Side-chain substitutions in a minibinder against a DUF433 protein

The target is a DUF433 domain-containing protein from Cyanophyceae.

Target sequence: MSSLVISQHIEITSGICGGKPRIAGHRIKVQDIVIWHERMGMSPDEIIYHHPTITLADVYAALAYYHDNREEIRRQLEAGETFAKQLQGNKPSLIEKILN

Starting binder sequence: MLATLEAFIEKGREIHKNVKNPEERKRRQLALLEEAIAKMSHPKVKAALEDFYRMLAAEEDDPAQFVIAKVYLEVFQEVYEELKRRAEAAAHHN

Co-folded model of the target and the binder:
Amino acid sequence: MSSLVISQHIEITSGICGGKPRIAGHRIKVQDIVIWHERMGMSPDEIIYHHPTITLADVYAALAYYHDNREEIRRQLEAGETFAKQLQGNKPSLIEKILN
Amino acid sequence: MLATLEAFIEKGREIHKNVKNPEERKRRQLALLEEAIAKMSHPKVKAALEDFYRMLAAEEDDPAQFVIAKVYLEVFQEVYEELKRRAEAAAHHN
């Protein structure tokens, strides 16, 4: 009988980090690792240098999760960007509501 | 009322800029909002502070929390400047 060991590094918990996949025991999300590694060009070694409470195994597990779930993670990143744009775009309406 | 709003904006920006731990930043922003809401006499500013509180309290995602605080602090800055301008204009009437 084999055991699934990769799942030890990544967890999803309702009420923590918006229910998004994260490094187990930490507030660092899979999407954070993706931004740092894929978009900013940081190596896994650079990531743990700046975040020494997580391990290389955690980083590689997050990247493996991302590559197995690219649509999910991409959608989460895009949803966050959309939320930010919508809230920023609503700023004039909020100001007018207070001042009228 | 302007002094309360000015102090809220100043302290809110300090927390937003300087407190790096997301859980501590959210906790301190919510506590500041509770104080400002209790002291706020302007009904629409008070309602907006309550909206900020509700949105921030409900949000569990750090980047979303950061954007909520940023946008609302910018809103209150613009509101403060306009209310101050109105008060100055009223003082200069014939």
């Amino acid at each position: 009988m084999s055991s699934l060991v990769i799942s030890q590094h990544i967890e999803i918990t309702s009420g923590i980090c918006g229910g998004k996949p994260r490094i187990a025991g930490h507030r660092i999300k899979v999407q954070d690792i993706v931004i740092w590694h894929e978009r900013m060009g940081m190596s896994p070694d650079e990531i743990i240098y700046h975040h020494p409470t997580i391990t290389l195994a955690d980083v590689y597990a997050a990247l493996a999760y991302y590559h197995d779930n690219r649509e999910e993670i991409r959608r989460q990143l895009e949803a966050g960007e959309t939320f930010a744009k919508q809230l920023q775009g609503n700023k004039p309406s909020l100001i007018e509501k207070i001042l009228n | 009322m302007l002094a309360t709003l000015e102090a809220f904006i100043e302290k809110g920006r300090e927390i937003h800029k300087n407190v790096k731990n997301p859980e501590e930043r959210k906790r301190r922003q919510l506590a500041l909002l509770e104080e400002a809401i209790a002291k706020m006499s302007h009904p629409k500013v008070k309602a907006a502070l309550e909206d900020f509180y509700r949105m921030l309290a409900a949000e569990e995602d750090d980047p979303a929390q950061f954007v909520i605080a940023k946008v609302y602090l910018e809103v209150f800055q613009e509101v403060y400047e306009e209310l101050k301008r109105r008060a100055e204009a009223a003082a200069h009437h014939n």

All structures and binding effects described here are computed predictions, and none comes from an experiment.

Step 1. A64R lengthens an alanine in the binder's fourth helix that rests against target F83. Predicted binding is essentially unchanged, and the starting design remains the current lead. The arginine still lies on F83 and finds no charged partner. Elsewhere, binder P22 gains contact with target H51, while the salt bridges from binder E23 to target R27 and from binder D61 to target K20 disappear, so gains and losses may cancel.

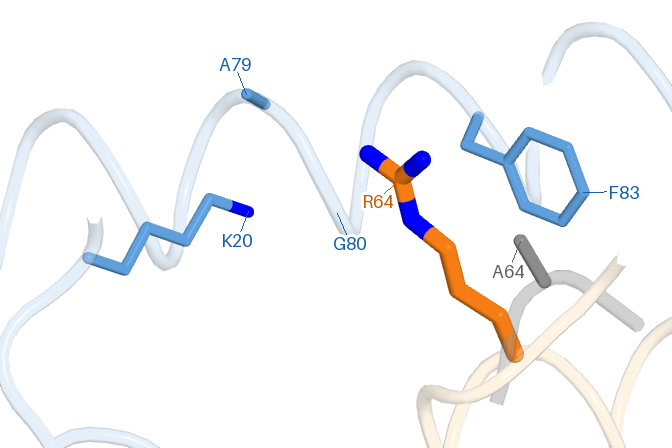
A64R beside target K20, A79, G80 and F83, with the old side chain gray, the new one orange and target residues blue. Throughout, dashed lines are the polar contacts of just the one model drawn; the text follows the consensus of the predictions, so the two can differ.

Step 2. I68F places an aromatic ring one turn farther along the same helix, where isoleucine packs against target F83 and L87. The substitution is predicted to impair binding severely and is dropped. The model cannot place this variant on the target with confidence, so no new contacts can be read. Phenylalanine is also hydrophobic, which suggests that the difficulty lies in its size or shape.

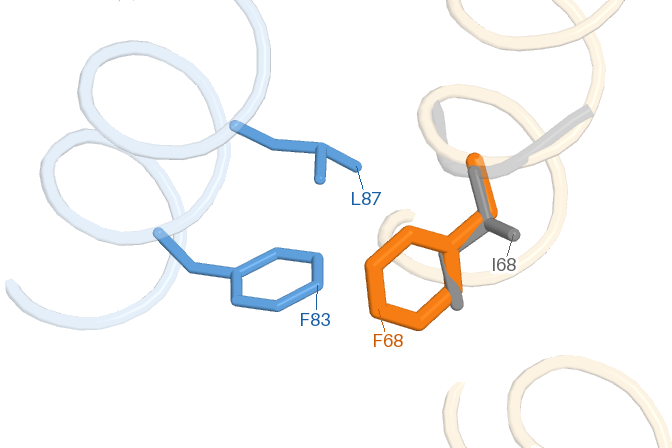
I68F laid onto the earlier design's pose, with target F83 and L87.

Step 3. D62F replaces an aspartate at the start of the fourth helix that has no stable contact with the target. Predicted binding is stronger, and this variant becomes the current lead. The ring settles against target I28, D32 and W36. Binder P22 also reaches target H51, binder D61 forms a hydrogen bond to target Q31 while nearing target D32, and binder E23 leaves target R27. The gain probably comes from covering the nonpolar surfaces of I28 and W36, perhaps helped by removing a negative charge near D32.

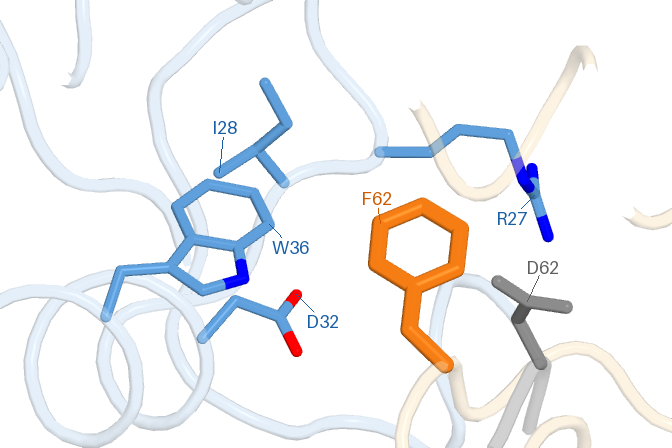
D62F with target R27, I28, D32 and W36.

Step 4. L83T alters a leucine late in the fourth helix that lies against target L99. By the model, the variant is far less likely to bind, and it is set aside. No reliable bound arrangement emerges. Threonine is shorter, more polar and less favorable in a helix than leucine, so it may weaken both the hydrophobic contact and the helix that presents it.

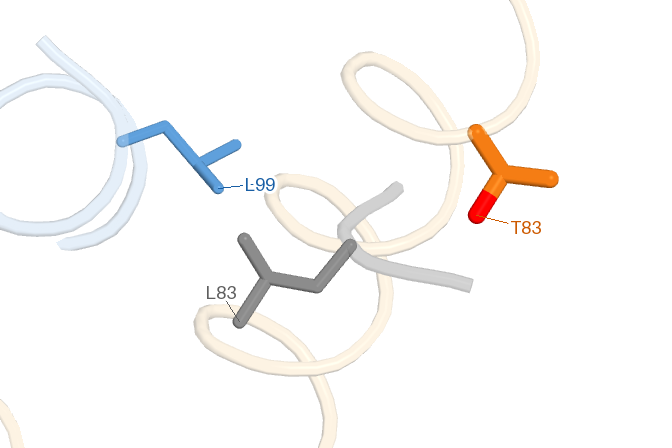
L83T superimposed on the earlier design's pose, next to target L99.

Step 5. D61E adds one methylene group in the binder loop before the fourth helix. The aspartate forms a salt bridge with target K29 and a hydrogen bond to target Q31, close to the like charge of target D32. The change is expected to reduce affinity sharply, so D61 stays. Glutamate only grazes K29, the binder shifts on the target, and binder R86 loses its hydrogen bond to the backbone of target L99. Since the charge is preserved, the site appears sensitive to side-chain length.

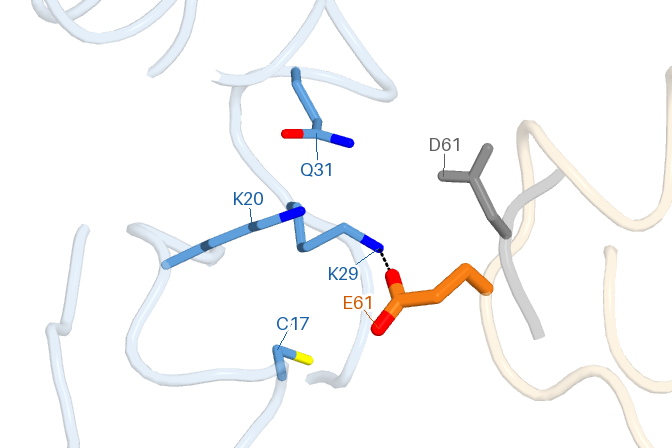
D61E with target C17, K20, K29 and Q31.

Step 6. E60Y changes the adjacent loop residue, which in the current lead forms a salt bridge with target R27. Predicted binding is weaker, and the glutamate is retained. Tyrosine makes only glancing contact with target K29, and binder R86 no longer packs against target L99. The likely cost is the exchange of an ion pair for a neutral ring that finds little surface to cover.

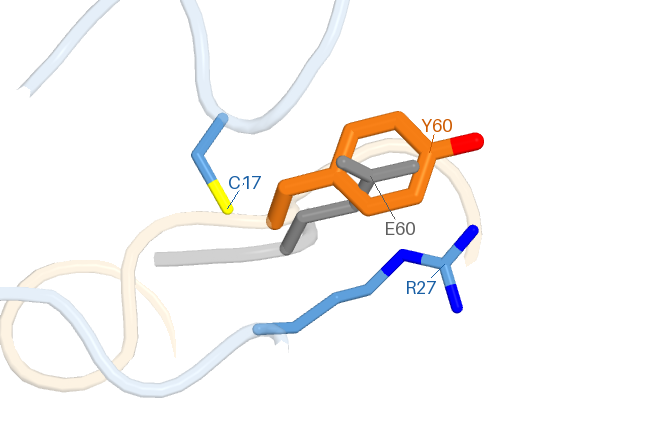
E60Y with target C17 and R27.

Step 7. F62Y adds a hydroxyl group to the binder ring that contacts target I28, D32 and W36. The model finds the variant about as likely to bind as the current lead, which keeps F62. Tyrosine holds on to I28 and D32 but no longer packs against W36. Either aromatic residue seems to serve, and the W36 contact alone is probably not what makes this position useful.

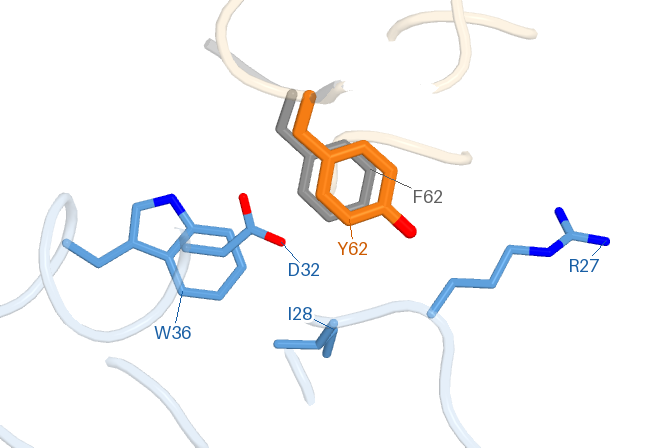
F62Y with target R27, I28, D32 and W36.

Step 8. D61Q puts a neutral amide in place of the loop aspartate that pairs with target K29, bonds to target Q31 and sits near target D32. This is predicted to impair binding greatly and is not adopted. Glutamine merely brushes target K20, K29 and Q31. Any relief from repulsion by D32 seems too small to offset the lost polar bonds. Both replacements at this position are longer than aspartate, which points to a need for a short side chain that places its charge precisely.

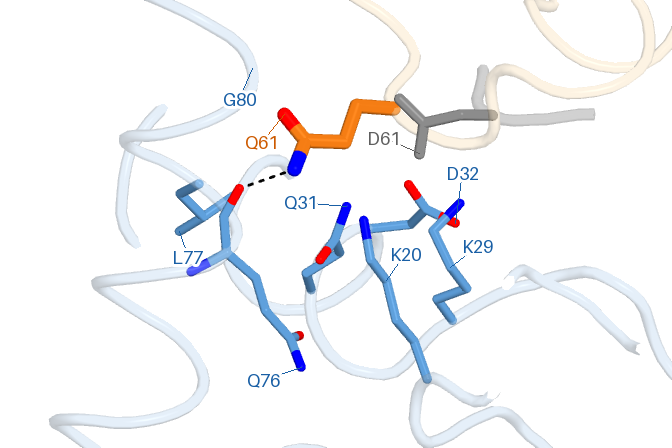
D61Q with target K20, K29, Q31, D32, Q76, L77 and G80.

Step 9. N21D converts an amide to a carboxylate in the loop before the binder's second helix, where asparagine forms a hydrogen bond to the backbone of target H50. The substitution is expected to reduce affinity, and N21 is kept. Aspartate has no persistent contact with the target. A plausible reason is that asparagine donates its hydrogen bond to a backbone carbonyl, which the similarly sized carboxylate cannot do.

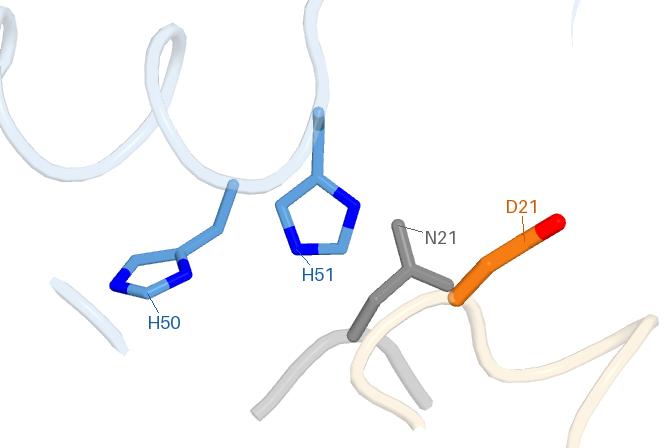
N21D with target H50 and H51.

Step 10. V45I slightly enlarges a residue in the binder's third helix that just reaches target I98. Predicted binding stays about level, leaving the current lead in place. Isoleucine touches I98 just as lightly. Binder V67 gains contact with target F83, binder D61 moves away from target D32, and binder R86 stops packing against target L99. Position 45 seems too peripheral for one extra carbon to matter.

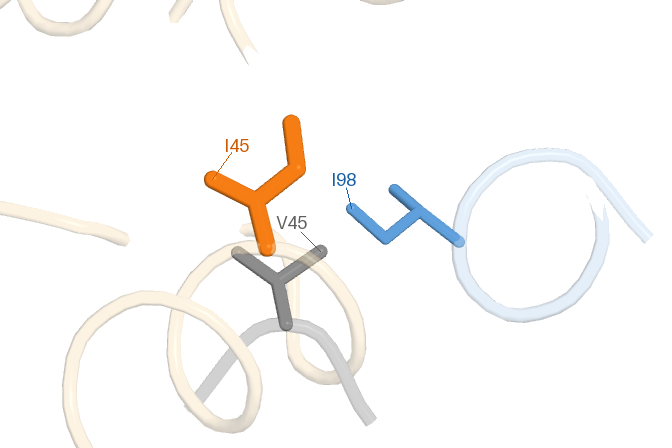
V45I with target I98.

Step 11. V79Y introduces a large ring where a valine of the fourth helix nestles among target I95, I98 and L99. By the model, this variant is less likely to bind, and it is discarded. Tyrosine keeps I98 and L99 but loses I95. Binder K44 stops packing against I98, binder L83 leaves L99, and binder R86 loses its hydrogen bond to the L99 backbone. New contacts from binder N21 to target H51 and from binder E78 to target K91 do not compensate. The ring probably crowds a closely fitted hydrophobic cluster.

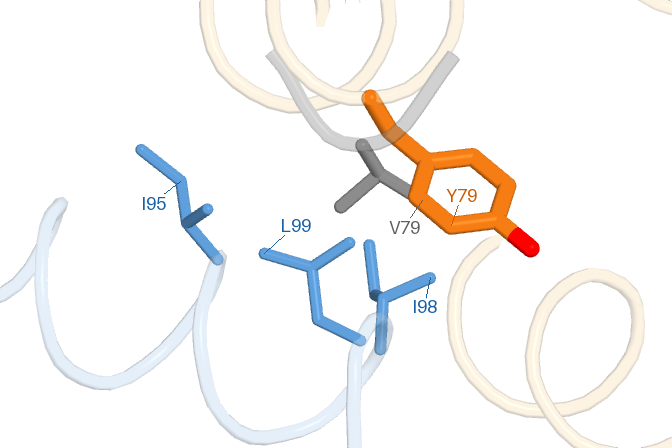
V79Y with target I95, I98 and L99.

Step 12. A64Y puts an aromatic side chain in place of the binder alanine that lies on target F83. Predicted binding is weaker, so the alanine stays. Tyrosine packs against target G80 and F83 and forms a hydrogen bond to the G80 backbone. Binder E60 also gains a hydrogen bond to the backbone of target C17, and binder D61 packs against target K29. These contacts do not account for the decline, and they show that a richer interface on inspection can still be predicted to bind less well.

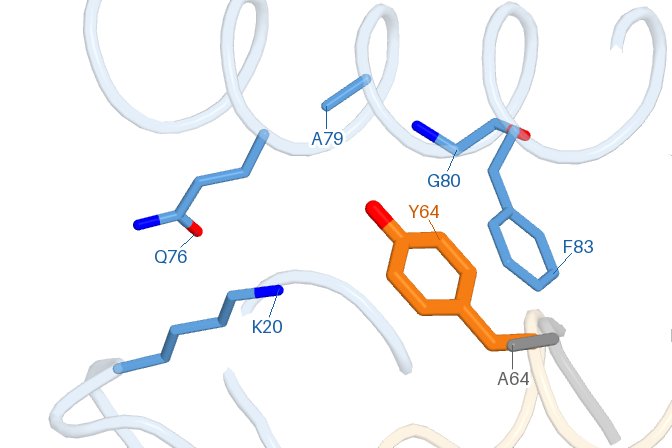
A64Y with target K20, Q76, A79, G80 and F83.

Step 13. I68D brings a negative charge to the fourth-helix position that contacts target F83 and L87. A large loss of affinity is expected, and I68 is retained. The model yields no dependable placement for the binder. Burying a carboxylate against these nonpolar residues would cost it its hydration with no charged partner in return. Together with I68F, this suggests that the position needs both hydrophobic character and a suitable shape.

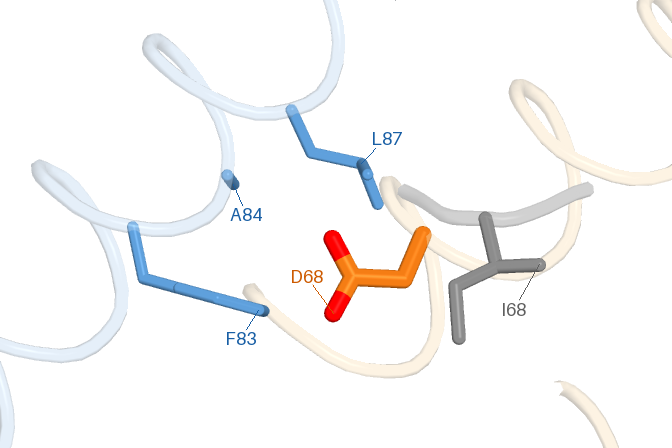
I68D with target F83, A84 and L87.

Step 14. A64R again replaces the binder alanine on target F83, now in a design that carries F62. The substitution is predicted to improve binding and joins D62F in the current lead. Arginine lies against F83, and binder V67 now touches that ring too. The contacts explain little, since no salt bridge forms and the same V67 contact appears without benefit in step 10. The contrast with step 1 suggests that the value of R64 depends on its surroundings, here the nearby F62.

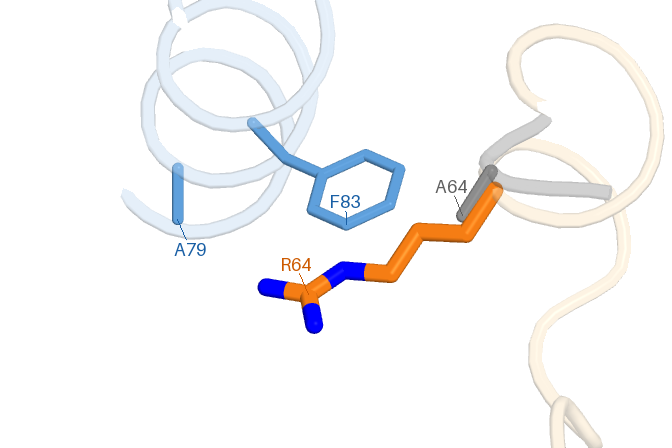
A64R with target A79 and F83.

Step 15. R64E reverses the charge of the binder residue resting on target F83. Predicted binding is weaker, and R64 remains. Glutamate still packs against F83, but binder D61 loses its hydrogen bond to target Q31 and moves away from target D32. Another negative charge near binder E60 and D61 may unsettle that loop. Alanine, tyrosine, arginine and glutamate all contact F83, so that contact alone cannot explain their differences.

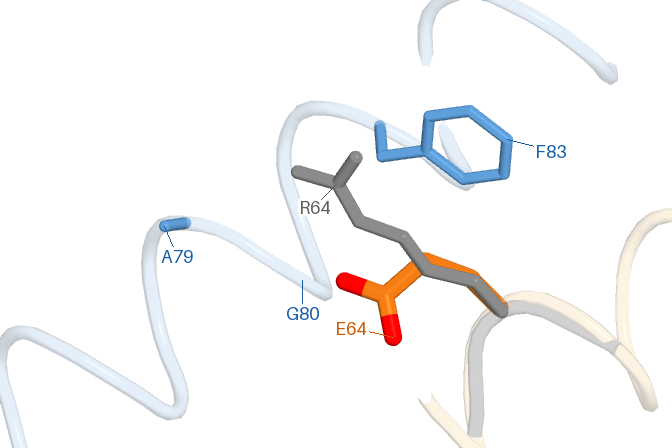
R64E with target A79, G80 and F83.

Step 16. P22R replaces the proline that opens the binder's second helix and packs against target W36 and H51. The variant is much less likely to bind, by the model, and is not carried forward. Arginine only skims target R27, I28, D32 and W36. Binder E60 loses its salt bridge to R27, and binder D61 loses its hydrogen bond to target Q31. Proline probably supplies a compact, rigid surface for the two target rings, whereas a long cation near R27 may disturb the neighboring polar contacts.

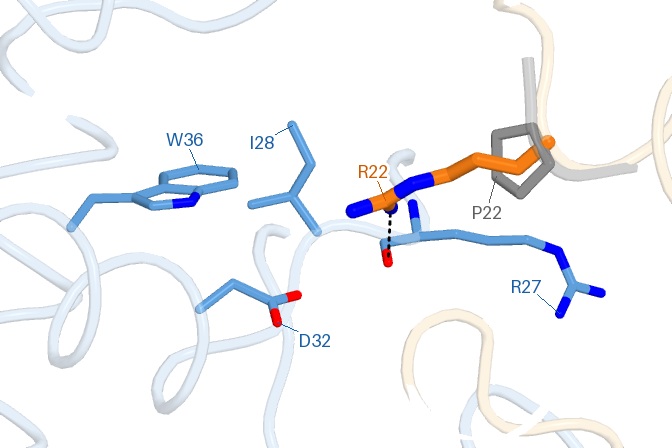
P22R with the earlier binder laid onto the new pose, showing target R27, I28, D32 and W36.

Step 17. P63F exchanges a proline near the start of the fourth helix, in contact with target I35, for phenylalanine. This is expected to enhance affinity, and the variant becomes the current lead. The ring keeps I35 and extends to target G80. Glycine has no side chain and leaves room on its helix, so the ring probably fills space between two target helices that proline cannot reach across.

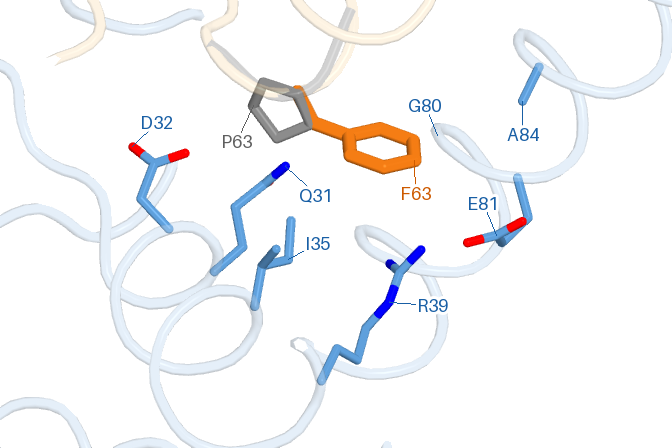
P63F with target Q31, D32, I35, R39, G80, E81 and A84.

Step 18. M55A trims a methionine in the binder's third helix that packs against target F83 and L87. Predicted binding shows no clear change, and the current lead keeps M55. Alanine makes no lasting contact with the target, while binder D51 gains a salt bridge with target K97. That ion pair may offset the lost packing, or methionine may add little to a patch already covered by binder I68 and its neighbors.

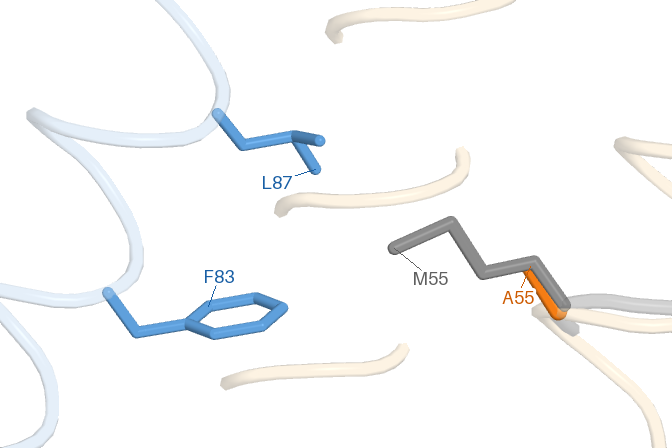
M55A with target F83 and L87.

The best design overall is the lead from step 17, which carries D62F, P63F and A64R. Its interface is modelled with confidence, and its predicted binding is far stronger than that of the starting design.

Final binder sequence: MLATLEAFIEKGREIHKNVKNPEERKRRQLALLEEAIAKMSHPKVKAALEDFYRMLAAEEDFFRQFVIAKVYLEVFQEVYEELKRRAEAAAHHN

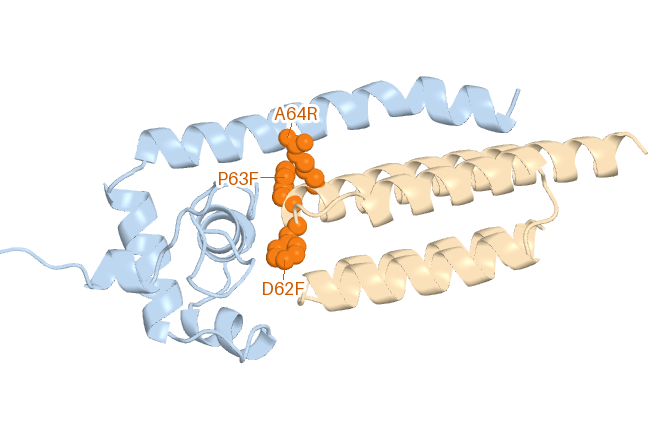
The whole final complex, with the target pale blue, the binder pale orange and the side chains that differ from the start as orange spheres.

The predictions favor a binder that lays a helix along the target's hydrophobic stretch of F83, L87, L94, I95, I98 and L99. Aliphatic side chains carry this contact: binder I68 on target F83 and L87, V79 among target I95, I98 and L99, and L83 on target L99. Binder V67, V71 and V75 complete the strip, and E74 pairs with target K91, although these four are not varied here.

At the start of that helix, the model favors phenylalanine or tyrosine at binder position 62 against target I28 and D32, and phenylalanine at 63 between target I35 and G80. With F62 present, arginine is preferred at 64. Nearby, it favors binder E60 opposite target R27, the short D61 opposite target K29, N21 bonded to the backbone of target H50, and the compact P22 on target W36 and H51.

The predictions argue against bulky rings at binder positions 60, 64, 68 and 79, polar replacements at 68 and 83, longer side chains at 61, an acid at 21 or 64, and arginine at 22. Positions 45 and 55 tolerate the changes tried. Added bulk is favored at 62 and 63, where there appears to be open target surface to cover, while the closely fitted positions are best left as they are.